The binder covered a surface of bacterial acylphosphatase formed mainly by two helices, where nonpolar side chains lay among several acidic residues and an arginine.

Target sequence: MKGPDMKAIRCQIRGHVQGVGFRYSARERAADLGLTGWVRNISGGRVEVFAQGESGMVDVFVTWLHDGPTAARVDHVDEVPANVDQRFAAFEIRV

Starting 63-residue minibinder: MSAERLEAALDAFRGAKGVLEPDPERPGEIRFRARMGRIFDVAVLERLADYVLARRARLRRRQ

Initially, binder F13, F40 and L48 gathered around target V60, while binder arginines paired with target D32, E54, D59 and D67. All structures and binding outcomes here were computed, and none was measured. Each mutant was compared with the parent sequence, meaning the best design up to that point.

## Mutant 1: A16I

A16I, in a binder loop, was predicted to improve binding greatly. Alanine had only grazed target D67, whereas isoleucine lay against target V60, T63 and W64, and binder M36 also gained contact with T63. The larger side chain probably filled an underused nonpolar patch. This mutant became the parent sequence.

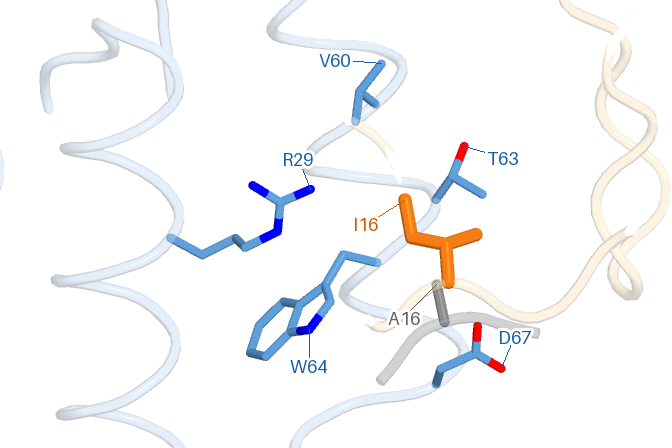
A16I near target R29, V60, T63, W64 and D67, with the old side chain gray, the new one orange and target residues blue. Dashes in these pictures mark polar contacts in a single prediction; only those that persist from model to model count as bonds in the text.

## Mutant 2: F13L

In the binder's first helix, F13L was predicted to improve binding and was carried forward. Both side chains rested on target V60, so the direct contacts did not explain the gain. Leucine may have fitted more easily, and nearby contacts adjusted: binder R38 moved its salt bridge from target E79 to D59.

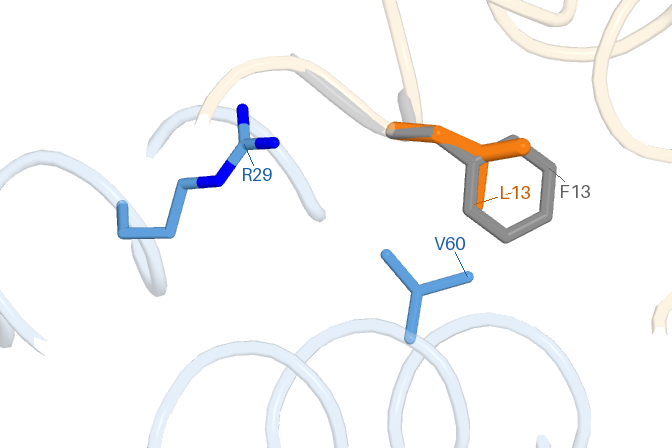
F13L with target R29 and V60.

## Mutant 3: L48F

The substitution L48F, in the binder's second helix, was predicted to impair binding. Phenylalanine kept leucine's contacts with target M57 and V60 and added G56, but binder F40 lost touch with V60. The ring may have crowded its neighbours, and L48 was retained.

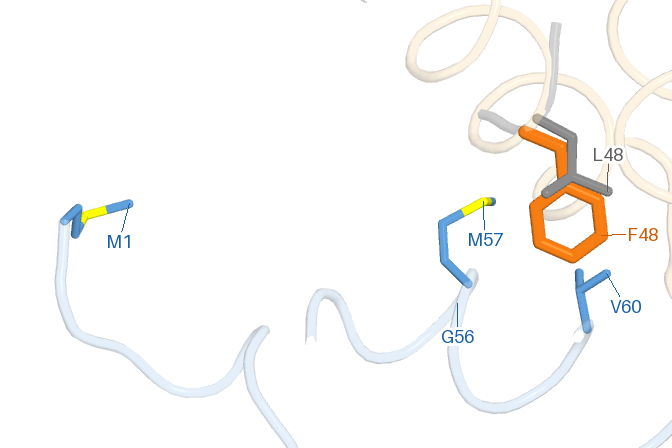
L48F beside target G56, M57 and V60.

## Mutant 4: R35G and R47K

Together, R35G in a binder loop and R47K in the second helix were predicted to impair binding severely, and neither was kept. R35 had formed a salt bridge with target D67, while R47 had no consistent partner. The mutant could not be placed reliably on the target. Losing that bridge and loosening the loop offered a plausible explanation, but neither substitution was tested alone.

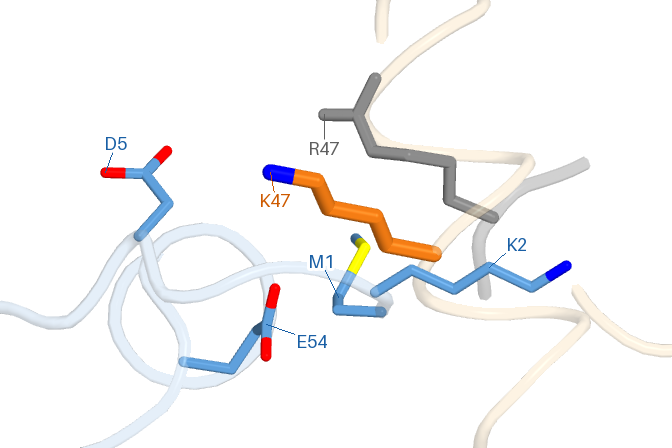
R47K, overlaid on the parent sequence's pose, near target M1, K2, D5 and E54.

## Mutant 5: M36S

Predicted binding fell sharply with the binder loop substitution M36S. Methionine had spanned target T63 and H66, whereas serine reached only H66. A short polar side chain apparently could not cover this stretch of helix, so M36 stayed.

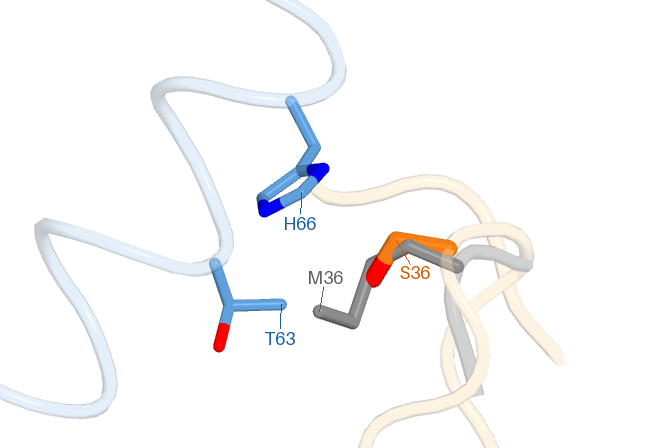
M36S with target T63 and H66.

## Mutant 6: I16N and R47F

Combining I16N in the loop with R47F in the second helix was predicted to impair binding greatly, and the pair was discarded. Isoleucine had covered target T63 and W64. Asparagine kept W64 and hydrogen-bonded to target R29 and the V60 backbone, while F47 gained contact with target E54 and M57. Burying a polar amide may have cost more than these contacts repaid, although the two effects were not separated.

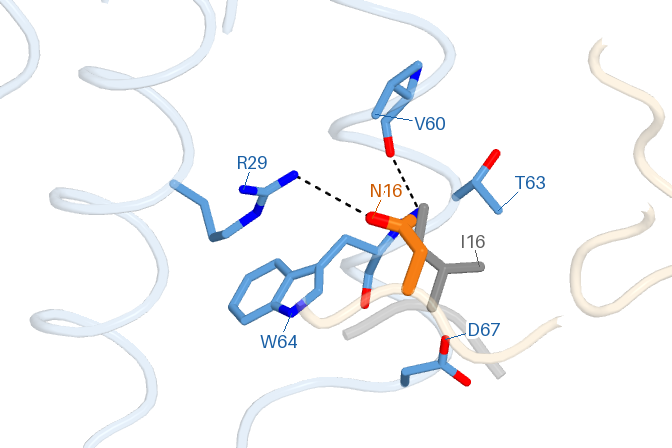
I16N among target R29, V60, T63, W64 and D67.

## Mutant 7: Y51W

Y51W, in the binder's second helix, left predicted binding about the same and was not adopted. Tryptophan preserved the packing against target L33 and M57 but lacked tyrosine's hydrogen bonds to the D32 and G34 backbone, suggesting that those bonds contributed little.

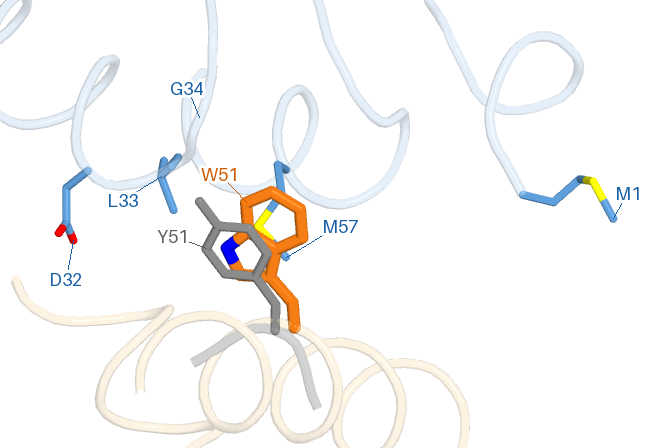
Y51W near target D32, L33, G34 and M57.

## Mutant 8: G15K

The loop substitution G15K was predicted to impair binding markedly, so glycine remained. G15 had sat at the edge of target W64 and D67. Lysine instead leaned on target R29, which lost its hydrogen bonds to the backbone of binder A12 and R14. A long, positive side chain may have displaced that arginine or reshaped the loop.

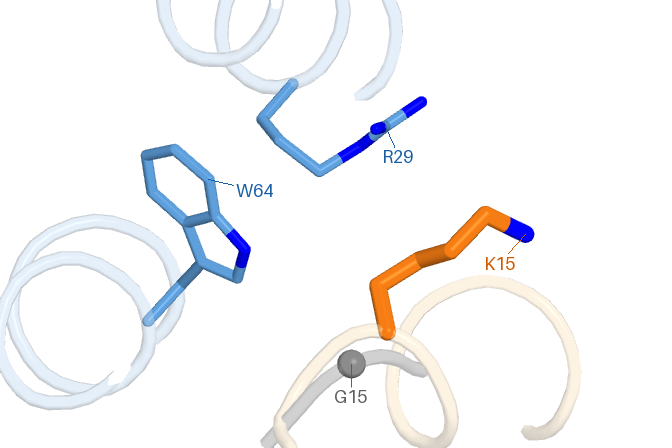
G15K with target R29 and W64.

## Mutant 9: R47Y and R55Y

For R47Y with R55Y, both in the second helix, the prediction was a large loss of binding. Y47 gained a hydrogen bond to target E54. Y55 traded arginine's salt bridge with target D32 for packing against A31 and D32 and a hydrogen bond to the A31 backbone. Binder M36 also left target T63 and H66. Either loss could have mattered, and neither substitution was kept.

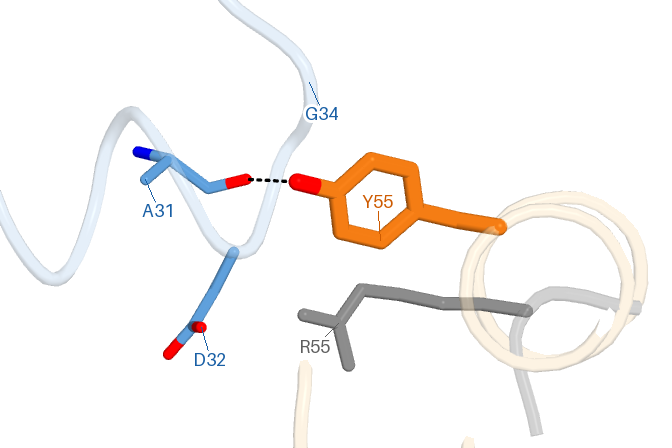
R55Y beside target A31, D32 and G34.

## Mutant 10: I16A

Restoring the original loop residue through I16A was predicted to impair binding strongly. Alanine only skimmed target T63, W64 and D67, where isoleucine had packed against the first two. This supported a need for nonpolar bulk here, and I16 stayed.

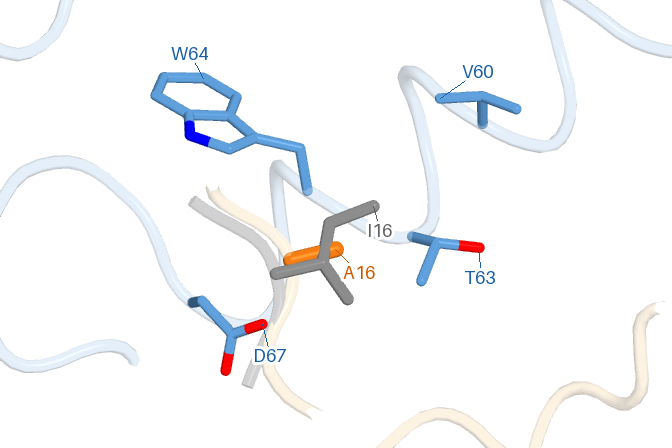
I16A near target V60, T63, W64 and D67.

## Mutant 11: L13H

L13H, in the first helix, was predicted to impair binding substantially. Histidine scarcely reached target V60, leucine's packing partner, and the hydrogen bond from binder A12 to target R29 disappeared. A polar ring probably suited this nonpolar spot poorly. The parent sequence kept L13.

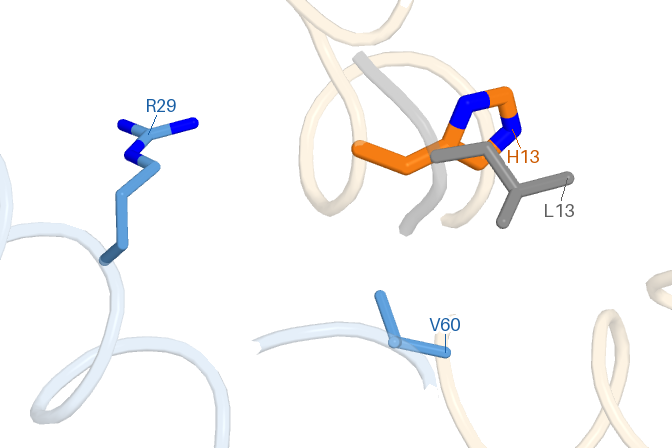
L13H with target R29 and V60.

## Mutant 12: Y51V

Little change in binding was predicted for Y51V in the second helix, and the parent sequence stood. Valine lost tyrosine's hydrogen bonds and made only marginal contact with target D32, L33 and M57. Either the ring was dispensable or new contacts, including a salt bridge from binder R47 to target E54, compensated.

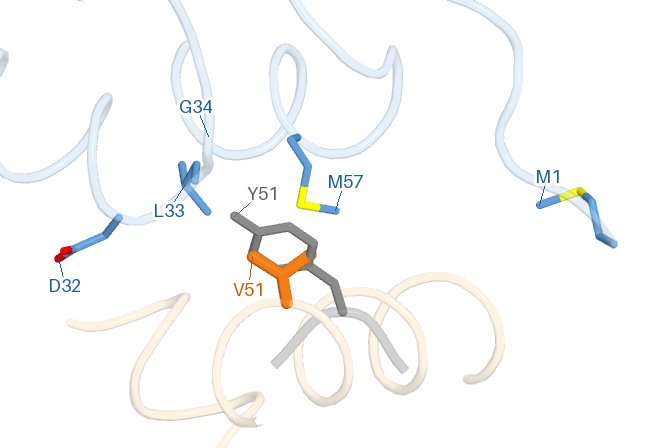
Y51V near target D32, L33, G34 and M57.

## Mutant 13: Y51K

At the same position, Y51K was predicted to be roughly neutral for binding and was set aside. Lysine still lay along target L33 and M57, replacing tyrosine's hydrogen bonds with a salt bridge to target E54. The added charge pair brought no evident net benefit.

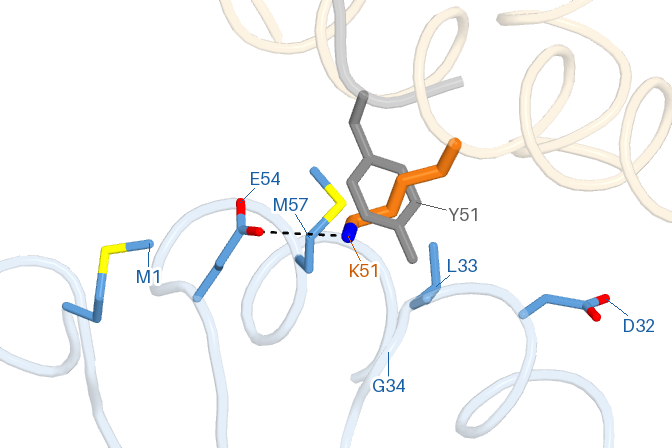
Y51K with target L33, E54 and M57.

## Mutant 14: R47A

Predicted binding was essentially unchanged by R47A in the second helix. Arginine had lacked a stable partner in the parent sequence, and alanine merely brushed target M57, consistent with a peripheral position. R47 was left in place.

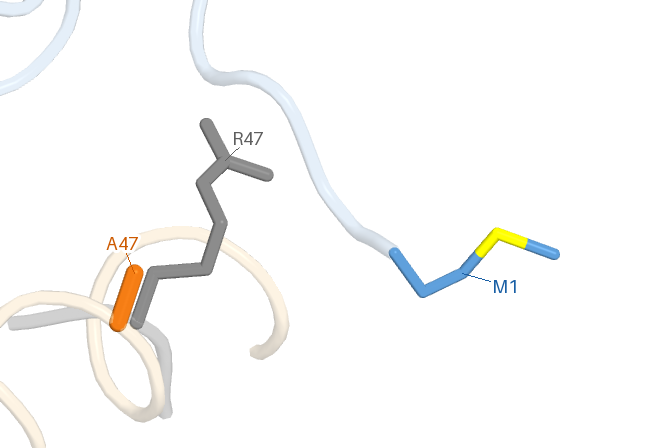
R47A with target M1.

## Mutant 15: A12V

In the first helix, A12V was predicted to impair binding, and A12 was retained. Valine preserved the backbone hydrogen bond to target R29 and added packing against V60. The contacts did not explain the loss, though a β-branched residue may have suited the helix less well.

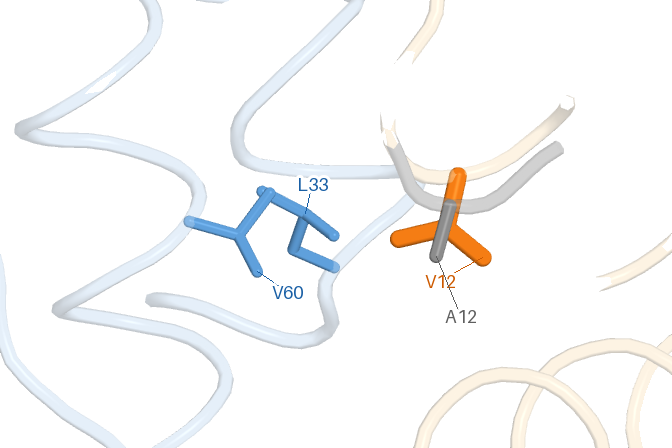
A12V beside target L33 and V60.

## Mutant 16: F40I and Y51R

F40I in the binder's third strand, together with Y51R in the second helix, was predicted to improve binding, and both were kept. Isoleucine retained phenylalanine's contact with target V60 but gave up T63. R51 still packed against target L33 and M57, and hydrogen-bonded to the backbone of D32 and L33 rather than D32 and G34. Binder R38 gained bonds to target E79 and the D59 backbone, and binder V44 met target G56. The binder may have seated more snugly, but neither substitution could be credited alone.

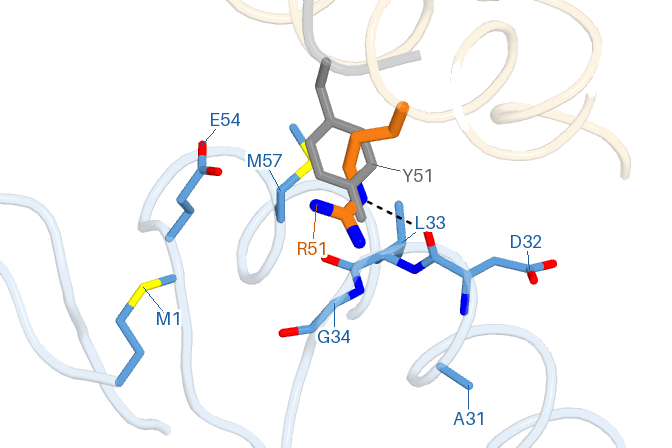
Y51R among target D32, L33, G34, E54 and M57.

## The resulting design

The best design carried F13L, A16I, F40I and Y51R. It was predicted to bind far better than the starting design, with a confidently modelled interface.

Final sequence: MSAERLEAALDALRGIKGVLEPDPERPGEIRFRARMGRIIDVAVLERLADRVLARRARLRRRQ

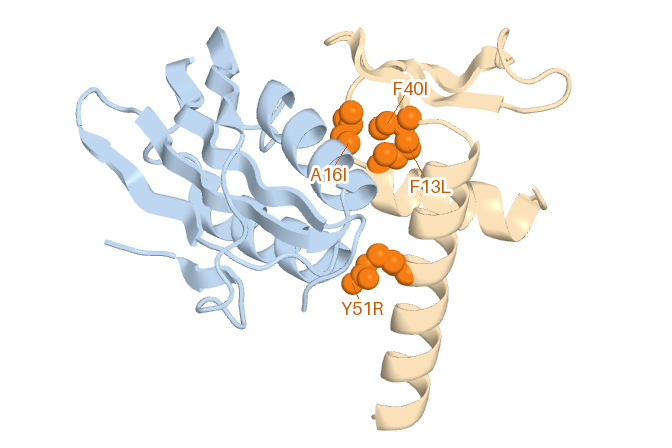
The final complex, with the target pale blue, the binder pale orange and side chains that differ from the start as orange spheres.

## What the predictions favored

Above all, the predictions favored nonpolar coverage of the target helix bearing V60, T63, W64 and H66. On the binder, this meant leucine at 13, bulky isoleucine at 16 and long methionine at 36, supported by L48 and I40. Small residues were preferred at binder positions 12 and 15, near where the backbone held target R29.

Around that core, binder R14 and R55 paired with target D32, and R38 with D59 and E79, although their individual contributions were not isolated. Binder position 51 tolerated aromatic, aliphatic and basic side chains, and 47 tolerated alanine.

The predictions argued against polar residues at binder positions 13 and 36, alanine at 16, and extra bulk at 12, 15 or 48. I16N, R35G and R55Y also warranted caution, though each appeared only in a double mutant. Added contacts alone did not ensure better predicted binding, so the safest course was to preserve the nonpolar core and its neighbouring backbone hydrogen bonds.